Client: The target is the bacterial ATP-dependent Clp protease adapter protein ClpS.

Target sequence: MSNNILRQPQLQVETEELKRLRARLLPPYRVILYDDDYNEMNYVVFVLLHCINNLSQAEAERIMLTAHLTGSAIAAVCPKETAEFYQERLLSYGLTATIEPE

Starting nanobody, numbered sequentially along the chain: QVQLVESGGGLVQPGGSLRLSCAASGFTISDYGMTWVRQAPGKGPEWIADILGDGVRNRDDSTKGRFTISRDNAKNTLYLQMTSLKPEDTALYYCTALDVYPDDSYEQNYYRGPGTQVTVSS

This is the structural model for those sequences.
């Protein structure tokens, strides 16, 4: 039975432990997009695609529609500095955005 | 499984009327945010109107007052009533469905139908 070998002290470091350490060093932040009455919906989709890395067209549409239908949407979850950067970019294109700890 | 199927498009003269239908299966449309969208060749999508719960919004100024979104929950069908049609209304019209019960965007369902063509011409 090799389960005792797998539970040796060297094997106590698990993926979950690494995840917890990363969250302490780089705590995740939410970038929150808010609905507005001033920007056309296809402009909002364009800005999301331009400002937030690695969004697909469908993901940007979903974020925009969620904000439109419910008042707000999470546009990204990322470390604080990246979230501040995304917020600044979204604001510079005339969208309303905040960040908050996850 | 999940399906959205639009119908009711076609060729119509300027000033005419059409009613588009979006029949849904595999989910209950009253639980979803439903939209009508149109897209003409070479142009970006235009979000015409949406309905969530008892809230109806028409965001597209060019169709405001002419197009009306509605739904029939018993038939699980979304409608777009179009009047005073103009050549610039020529486009592919499709519906979307968004699960607005988000779990931090995880597995939030977003469906789009294949669309129905509307052509407004003499």
């Amino acid at each position: 039975m090799s389960n005792n070998i797998l539970r040796q002290p060297q094997l106590q470091v698990e993926t979950e432990e690494l995840k917890r350490l990363r969250a302490r060093l780089l705590p995740p932040y939410r970038v929150i997009l808010y609905d507005d009455d001033y920007n056309e919906m296809n402009y909002v989709v364009f800005v999301l695609l331009h400002c937030i890395n690695n969004l697909s067209q469908a993901e940007a549409e979903r974020i925009m529609l969620t904000a439109h239908l419910t008042g707000s949407a999470i546009a990204a979850v990322c470390p604080k500095e990246t979230a501040e950067f995304y917020q600044e970019r979204l604001l510079s294109y005339g969208l309303t955005a905040t960040i908050e700890p996850e | 499984q999940v399906q959205l199927v639009e119908s009711g498009g076609g060729l119509v003269q300027p000033g005419g009327s059409l009613r588009l239908s979006c029949a849904a299966s595999g989910f209950t449309i009253s639980d979803y945010g439903m939209t009508w969208v149109r897209q003409a060749p070479g142009k970006g999508p235009e979000w015409i109107a949406d309905i969530l719960g008892d809230g109806v919004r028409n965001r597209d100024d060019s169709t405001k007052g002419r197009f009306t979104i509605s739904r029939d929950n018993a038939k699980n069908t979304l409608y777009l009533q179009m009047t005073s049609l103009k050549p610039e209304d020529t486009a592919l019209y499709y519906c979307t469905a968004l699960d607005v019960y988000p779990d931090d965007s995880y597995e939030q369902n977003y469906y789009r139908g294949p669309g129905t063509q509307v052509t407004v011409s003499s």

Consultant: All structures and binding changes here are computed by a structure prediction model, not measured.

Client: The first mutant changes Arg57 to Asn and Arg59 to Val in the binder's CDR2 loop. Both arginines contact target His68 and form salt bridges with Asp35; Arg59 also reaches target Asp36, Asp37 and Met41. What is your verdict: a help, a hindrance, or neither?

Consultant: A large predicted hindrance. The model finds no convincing placement for the binder. These shorter, uncharged side chains probably cannot replace the arginines' reach and hydrogen bonding.

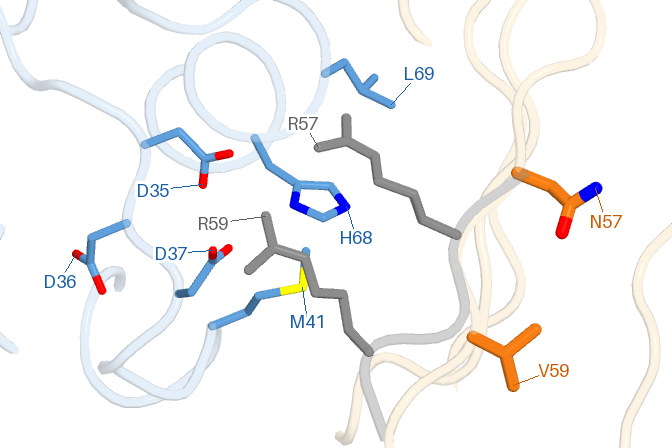
Arg57 to Asn and Arg59 to Val are overlaid on the earlier pose, with old side chains gray, new ones orange, and target residues including Asp35 and His68 blue. Each close-up shows one of several predicted models, with close polar atoms joined by dashes; the discussion ignores those that don't recur across predictions.

Client: Next come Arg59 to Ser, removing the same contacts of that arginine, and Thr96 to Trp in CDR3, where threonine grazes target Leu65. Tell me plainly whether this helps or harms binding.

Consultant: It harms predicted binding badly, leaving no reliable complex. Serine may be too short, or tryptophan too bulky.

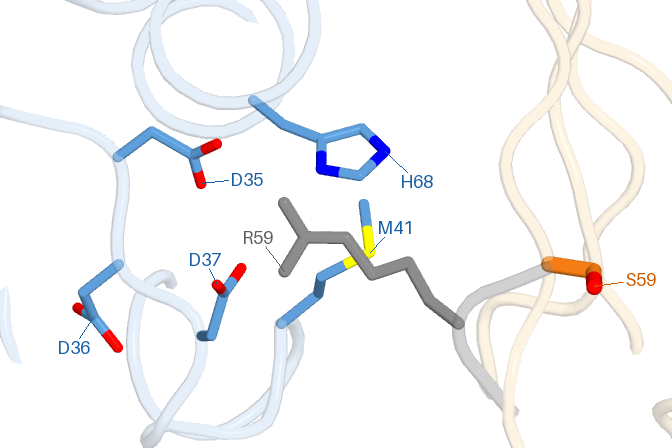
Arg59 to Ser is overlaid on the earlier pose beside target Asp35, Asp37 and His68.

Client: Binder Asp50 hydrogen-bonds to target His68 and touches Leu69, while Leu98 in CDR3 rests against target Arg62, Leu65 and Thr66. Is Asp50 to Lys with Leu98 to Asp an upgrade or a downgrade?

Consultant: A steep predicted downgrade, with no dependable docking. Reversing one charge and burying another against a target helix could each be costly.

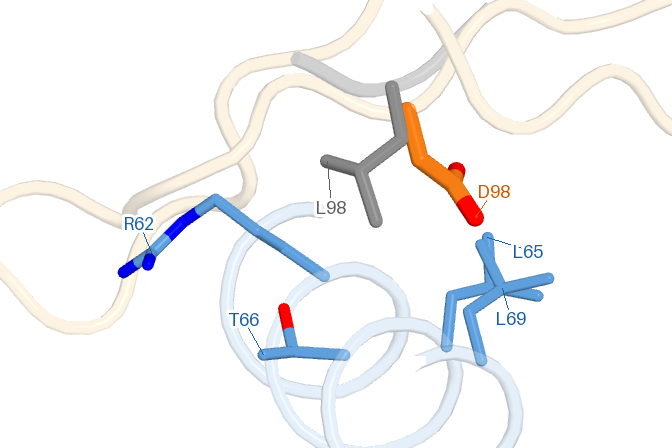
Leu98 to Asp is overlaid on the earlier pose beside target Arg62, Leu65 and Thr66.

Client: Neither Gly53 in CDR2 nor Asn109 in CDR3 steadily touches the target. Is Gly53 to Asp with Asn109 to Pro expected to enhance or reduce affinity?

Consultant: It is expected to do neither. The replacements also make no lasting contact, which may be why they are tolerated. The starting design stays.

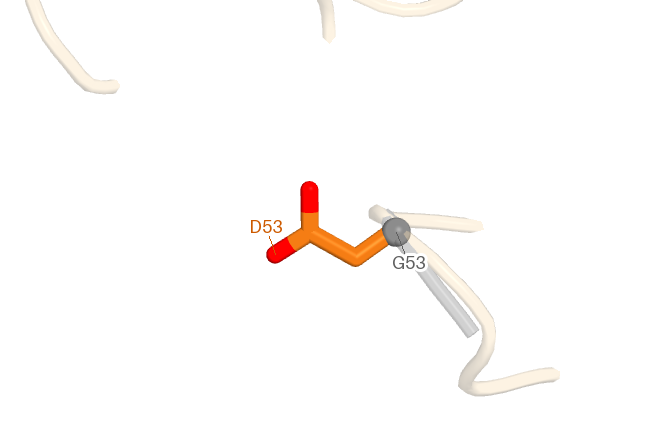
Gly53 to Asp is shown with no target residue close enough to draw.

Client: Leu52 in CDR2 leans on target Leu69, and Asp104 in CDR3 has no regular partner. Is Leu52 to Asp with Asp104 to Trp a help, a hindrance, or neither?

Consultant: A hindrance, by prediction. Asp52 only brushes target Leu69, Trp104 grazes target Ser72, and binder Gln108 loses its hold on target Arg62. A charge beside the nonpolar leucine or a disturbed CDR3 could be responsible.

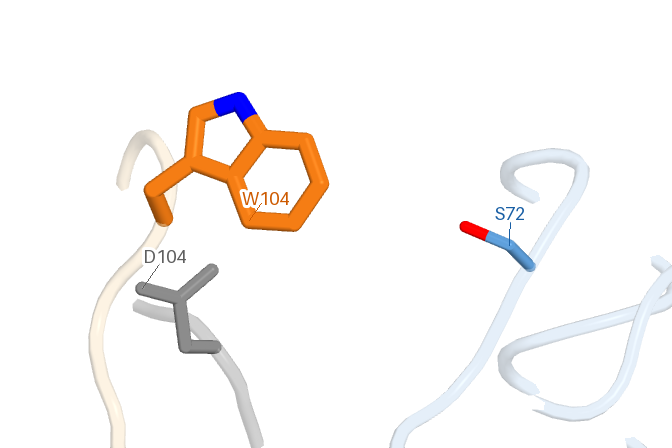
Asp104 to Trp appears near target Ser72, with the old binder overlaid on the new pose.

Client: Gly33 in CDR1 skims target Leu69, while binder Arg59 engages target His68, Met41 and the aspartates. Does Gly33 to Ser with Arg59 to Tyr help or harm?

Consultant: It harms modelled binding severely, and no trustworthy arrangement emerges. A rigid aromatic ring probably cannot mimic flexible, charged arginine, though the serine may contribute.

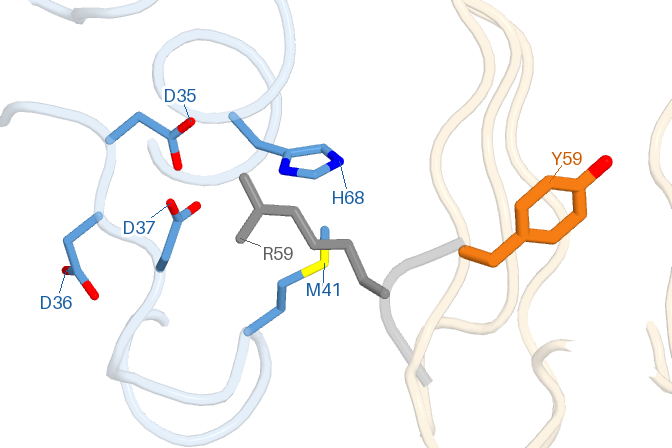
Arg59 to Tyr is overlaid on the earlier pose beside target Asp35, Met41 and His68.

Client: In CDR3, Ser105 lightly touches target Arg62 and Ile74, while Tyr110 hydrogen-bonds to target Glu61 and lies against Leu65. Is Ser105 to Glu with Tyr110 to Phe an upgrade or a downgrade?

Consultant: A predicted upgrade, making this the best design so far. Glu105 forms a salt bridge with target Arg30 and rests on Ile74. Phe110 lacks the hydrogen bond but fits against target Glu61, Arg62 and Leu65. Binder Tyr106 also gains hydrogen bonds to target Arg30 and Glu102, plus contact with Val77. Extending the interface onto the target's strands plausibly helps, though neither mutation can be credited alone.

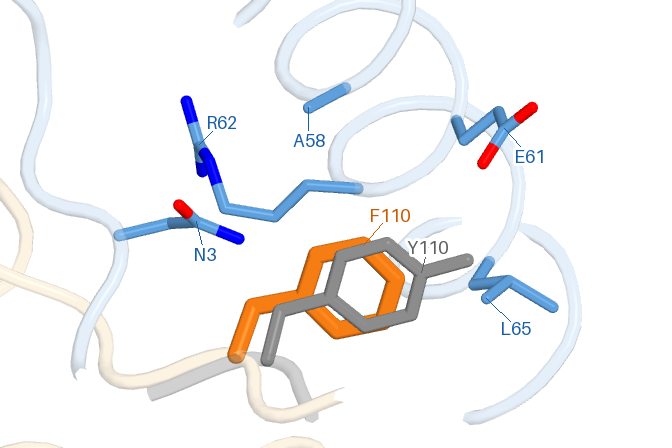
Tyr110 to Phe is shown with target Glu61, Arg62 and Leu65.

Client: From that design, take Glu105 to Ser and Glu107 to Lys. Glu105 holds target Arg30 and Ile74, whereas binder Glu107 has no stable contact. Is this expected to be affinity-enhancing or affinity-reducing?

Consultant: Expected to be reducing. Neither new residue engages the target, and binder Tyr106 loses both hydrogen bonds. Glutamate may help position this loop better than serine, although the added lysine could also unsettle it.

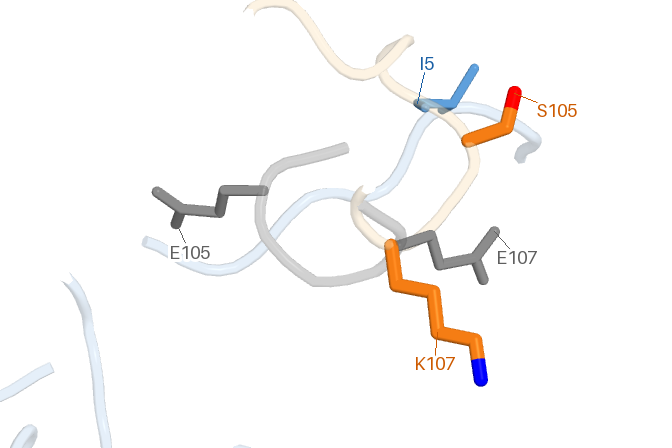
Glu105 to Ser and Glu107 to Lys appear with target Ile5, the old binder overlaid on the new pose.

Client: Binder Leu98 now sits against target Leu65, Thr66 and Leu69; Tyr111 in CDR3 has no consistent partner. What is your verdict on Leu98 to Tyr with Tyr111 to Arg?

Consultant: A major hindrance to predicted binding, with no credible placement. Tyrosine may be too large for the space leucine fills, but an indirect effect of Arg111 remains possible.

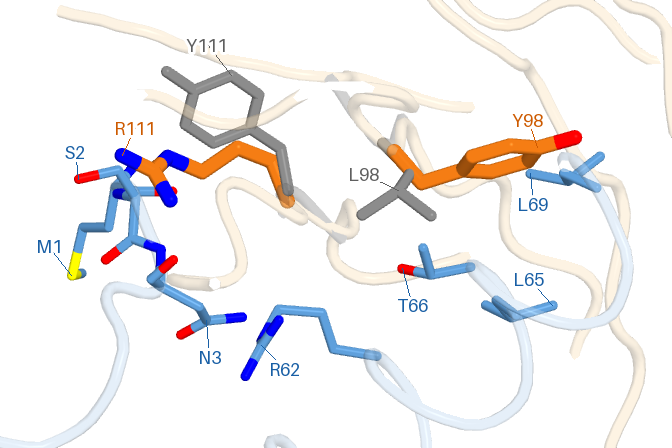
Leu98 to Tyr and Tyr111 to Arg are overlaid on the earlier pose with target residues including Asn3, Leu65 and Thr66.

Client: In the best design so far, binder Arg59 packs against and hydrogen-bonds to target His68, and binder Phe110 covers target Glu61, Arg62 and Leu65. Plainly, does Arg59 to Leu with Phe110 to Leu help or harm?

Consultant: It harms greatly in the model, which cannot settle on a complex. Leucine supplies neither arginine's hydrogen bond nor phenylalanine's broad face, and either loss could matter.

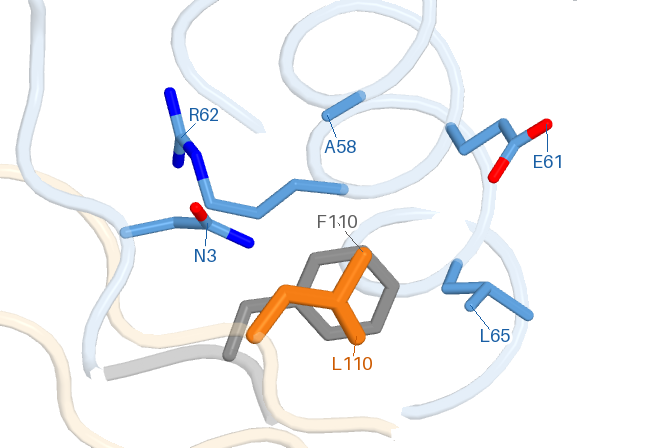
Phe110 to Leu is overlaid on the earlier pose beside target Glu61, Arg62 and Leu65.

Client: Gly55 in CDR2 and Asp103 in CDR3 both lack persistent target contacts. Is Gly55 to Thr with Asp103 to Glu an upgrade or a downgrade?

Consultant: A computed upgrade, and both mutations join the best design so far. Neither new residue steadily touches the target, so the contacts do not explain the gain.

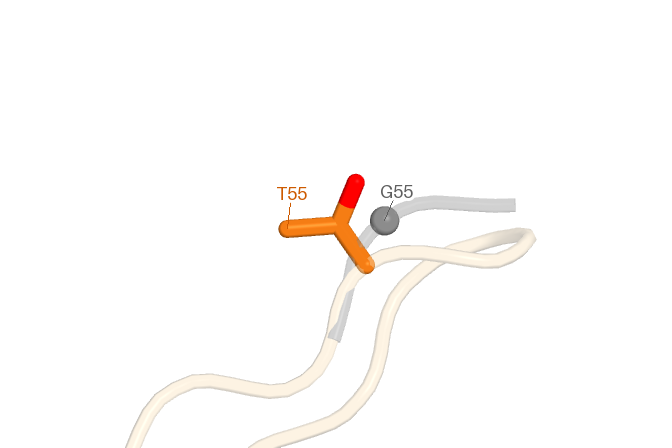
Gly55 to Thr is shown with no target residue within drawing range.

Client: Binder Leu98 meets target Leu65 and Thr66. Binder Tyr106 lies on target Ile74 and Val77 and hydrogen-bonds to Glu102. Should Leu98 to Gly with Tyr106 to Trp enhance or reduce affinity?

Consultant: It is expected to reduce it sharply, and the binder's position becomes uncertain. Glycine probably leaves a cavity, while tryptophan adds bulk and lacks tyrosine's hydroxyl.

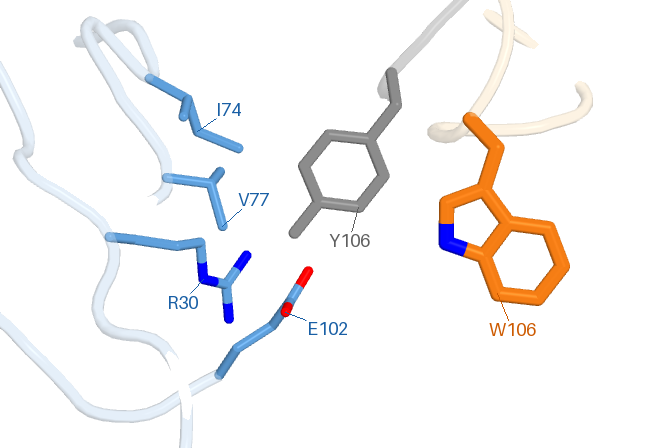
Tyr106 to Trp is overlaid on the earlier pose beside target Ile74, Val77 and Glu102.

Client: Binder Leu52 contacts target Leu69, and binder Glu105 contacts target Arg30 and Ile74. Is Leu52 to Gln with Glu105 to Tyr a help, a hindrance, or neither?

Consultant: Neither, really, in the prediction, so it is not kept. Gln52 only skims target Leu69, and binder Arg57 loses its hydrogen bond to target His68. Tyr105 rests on target Ile74 and hydrogen-bonds to its backbone, while framework Trp47 gains a hydrogen bond to target Asn42 and contact with Leu65. These gains may offset the losses, including the salt bridge.

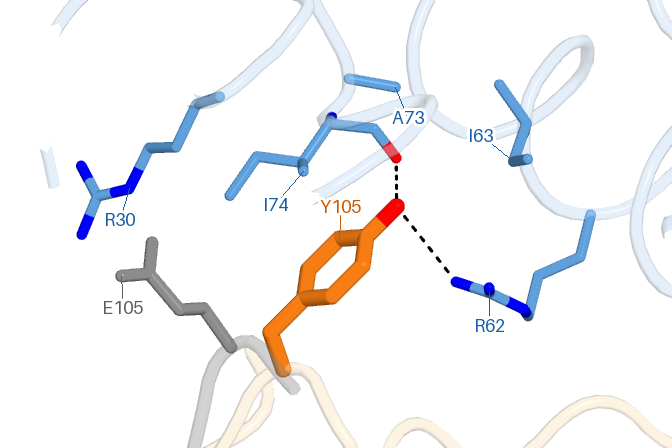
Glu105 to Tyr is shown with target Arg30, Ala73 and Ile74.

Client: Binder Leu98 and Phe110 both press on the target helix around Leu65. Tell me whether Leu98 to Ser with Phe110 to Leu helps or harms.

Consultant: It harms predicted binding heavily, leaving no well-defined complex. Shrinking both side chains likely strips away much of the nonpolar cover over that helix.

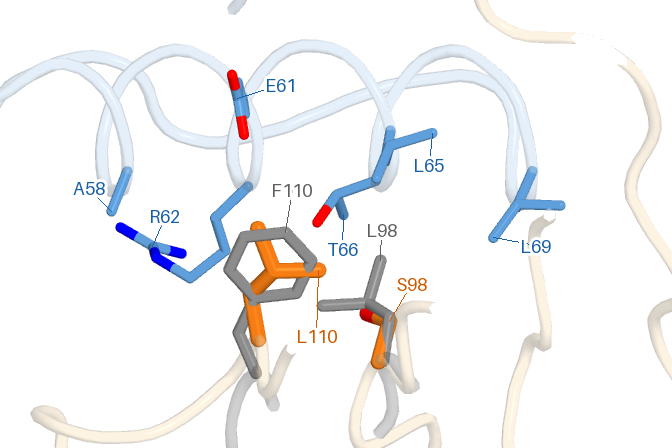
Leu98 to Ser and Phe110 to Leu are overlaid on the earlier pose beside target Glu61, Leu65 and Thr66.

Client: Binder Arg57 hydrogen-bonds to the backbone of target His68, and binder Tyr106 spans target Ile74, Val77 and Glu102. Is Arg57 to Gln with Tyr106 to Asn an upgrade or a downgrade?

Consultant: A large modelled downgrade. Gln57 scarcely reaches target His68 and Asn106 has no stable contact, although binder Trp47 gains a hydrogen bond to target Asn42 and contact with Leu65. Asparagine seems too small to replace the ring on the target's strands.

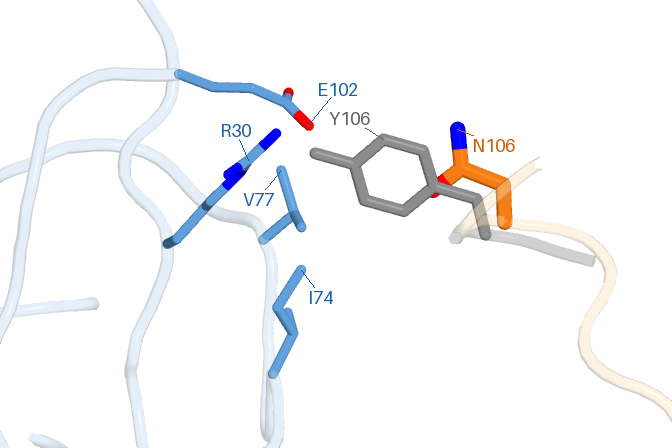
Tyr106 to Asn is shown with target Arg30, Ile74, Val77 and Glu102.

Client: Now pair Leu52 to Phe with Arg57 to Gln, where the old residues touch target Leu69 and His68 respectively. Is that expected to be enhancing or reducing?

Consultant: Expected to be neither, so the best design so far stands. Phe52 grazes target Leu69, and Gln57 brushes target His68 and Leu69. Both original contacts appear dispensable, which points to Tyr106 to Asn as the previous mutant's main problem, unless Phe52 compensates here.

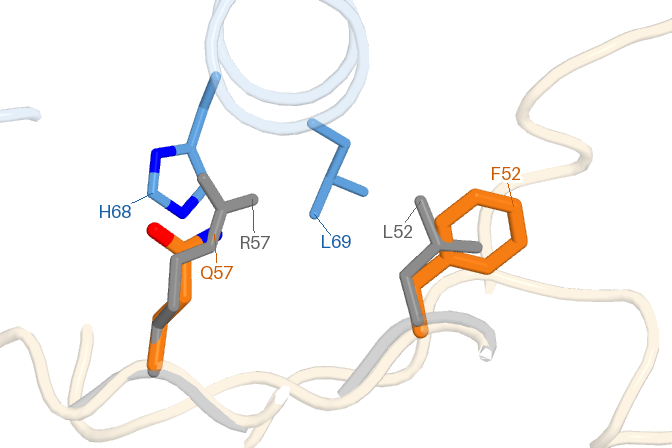
Leu52 to Phe and Arg57 to Gln are shown with target His68 and Leu69.

Client: With binder Arg57 bonded to target His68, and binder Leu98 against target Leu65 and Thr66, is Arg57 to Glu with Leu98 to Thr a help, a hindrance, or neither?

Consultant: A severe predicted hindrance, without a reliable bound arrangement. Threonine probably fills leucine's space poorly, and glutamate may be repelled by the target's nearby aspartates.

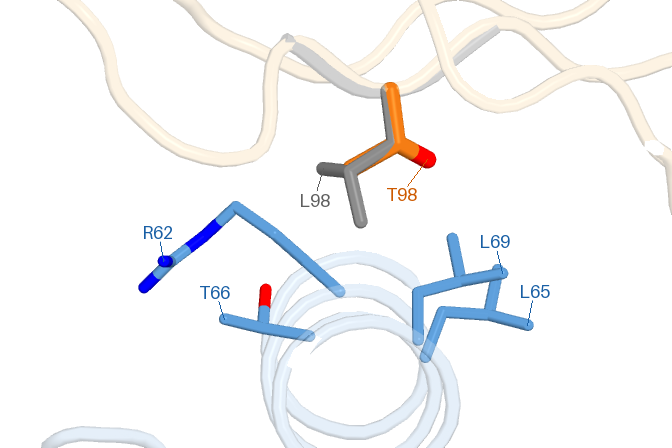
Leu98 to Thr is overlaid on the earlier pose beside target Leu65, Thr66 and Leu69.

Client: Which design is best overall?

Consultant: This one: QVQLVESGGGLVQPGGSLRLSCAASGFTISDYGMTWVRQAPGKGPEWIADILGDTVRNRDDSTKGRFTISRDNAKNTLYLQMTSLKPEDTALYYCTALDVYPEDEYEQNFYRGPGTQVTVSS

It carries Gly55 to Thr, Asp103 to Glu, Ser105 to Glu and Tyr110 to Phe. Its predicted binding is far better than the starting design's, with moderate confidence in the interface.

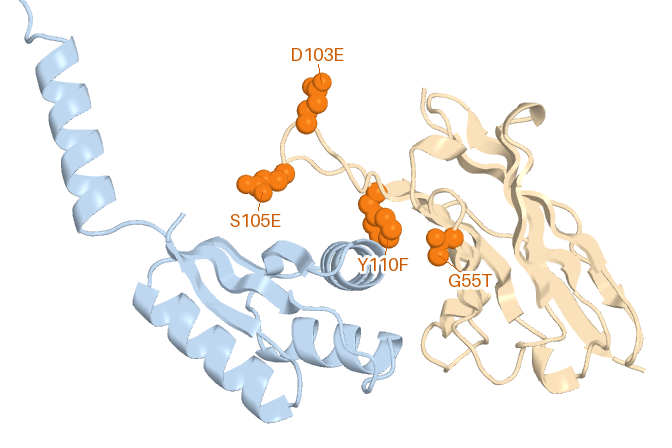
The final complex shows the target in pale blue, the binder in pale orange, and the changed side chains as orange spheres.

Client: What does this target want from a binder?

Consultant: The predictions favor well-fitted nonpolar side chains over the target helix bearing Leu65 and Leu69, supplied by binder Trp47, Leu98, Val100 and an aromatic residue at 110. Hydrogen bonds surround them: binder Asp50 and Arg59 to target His68, binder Gln108 to target Arg62 and Thr66, and the binder's Pro45 backbone to target Asn42.

They also favor reaching the target's strands, with binder Tyr106 over target Ile74 and Val77 and bonded to Glu102. Binder position 105 suits glutamate facing target Arg30, though tyrosine appears workable. Binder positions 52 and 57 tolerate some uncharged replacements, and Thr55 with Glu103 is favored for reasons that remain unclear.

The predictions argue against replacing binder Arg59, Leu98 or Tyr106, or shrinking Phe110 to leucine. Every mutant that does so fares far worse, although each carries a second mutation, so the case is strongest for Arg59 and Leu98, where many different replacements agree.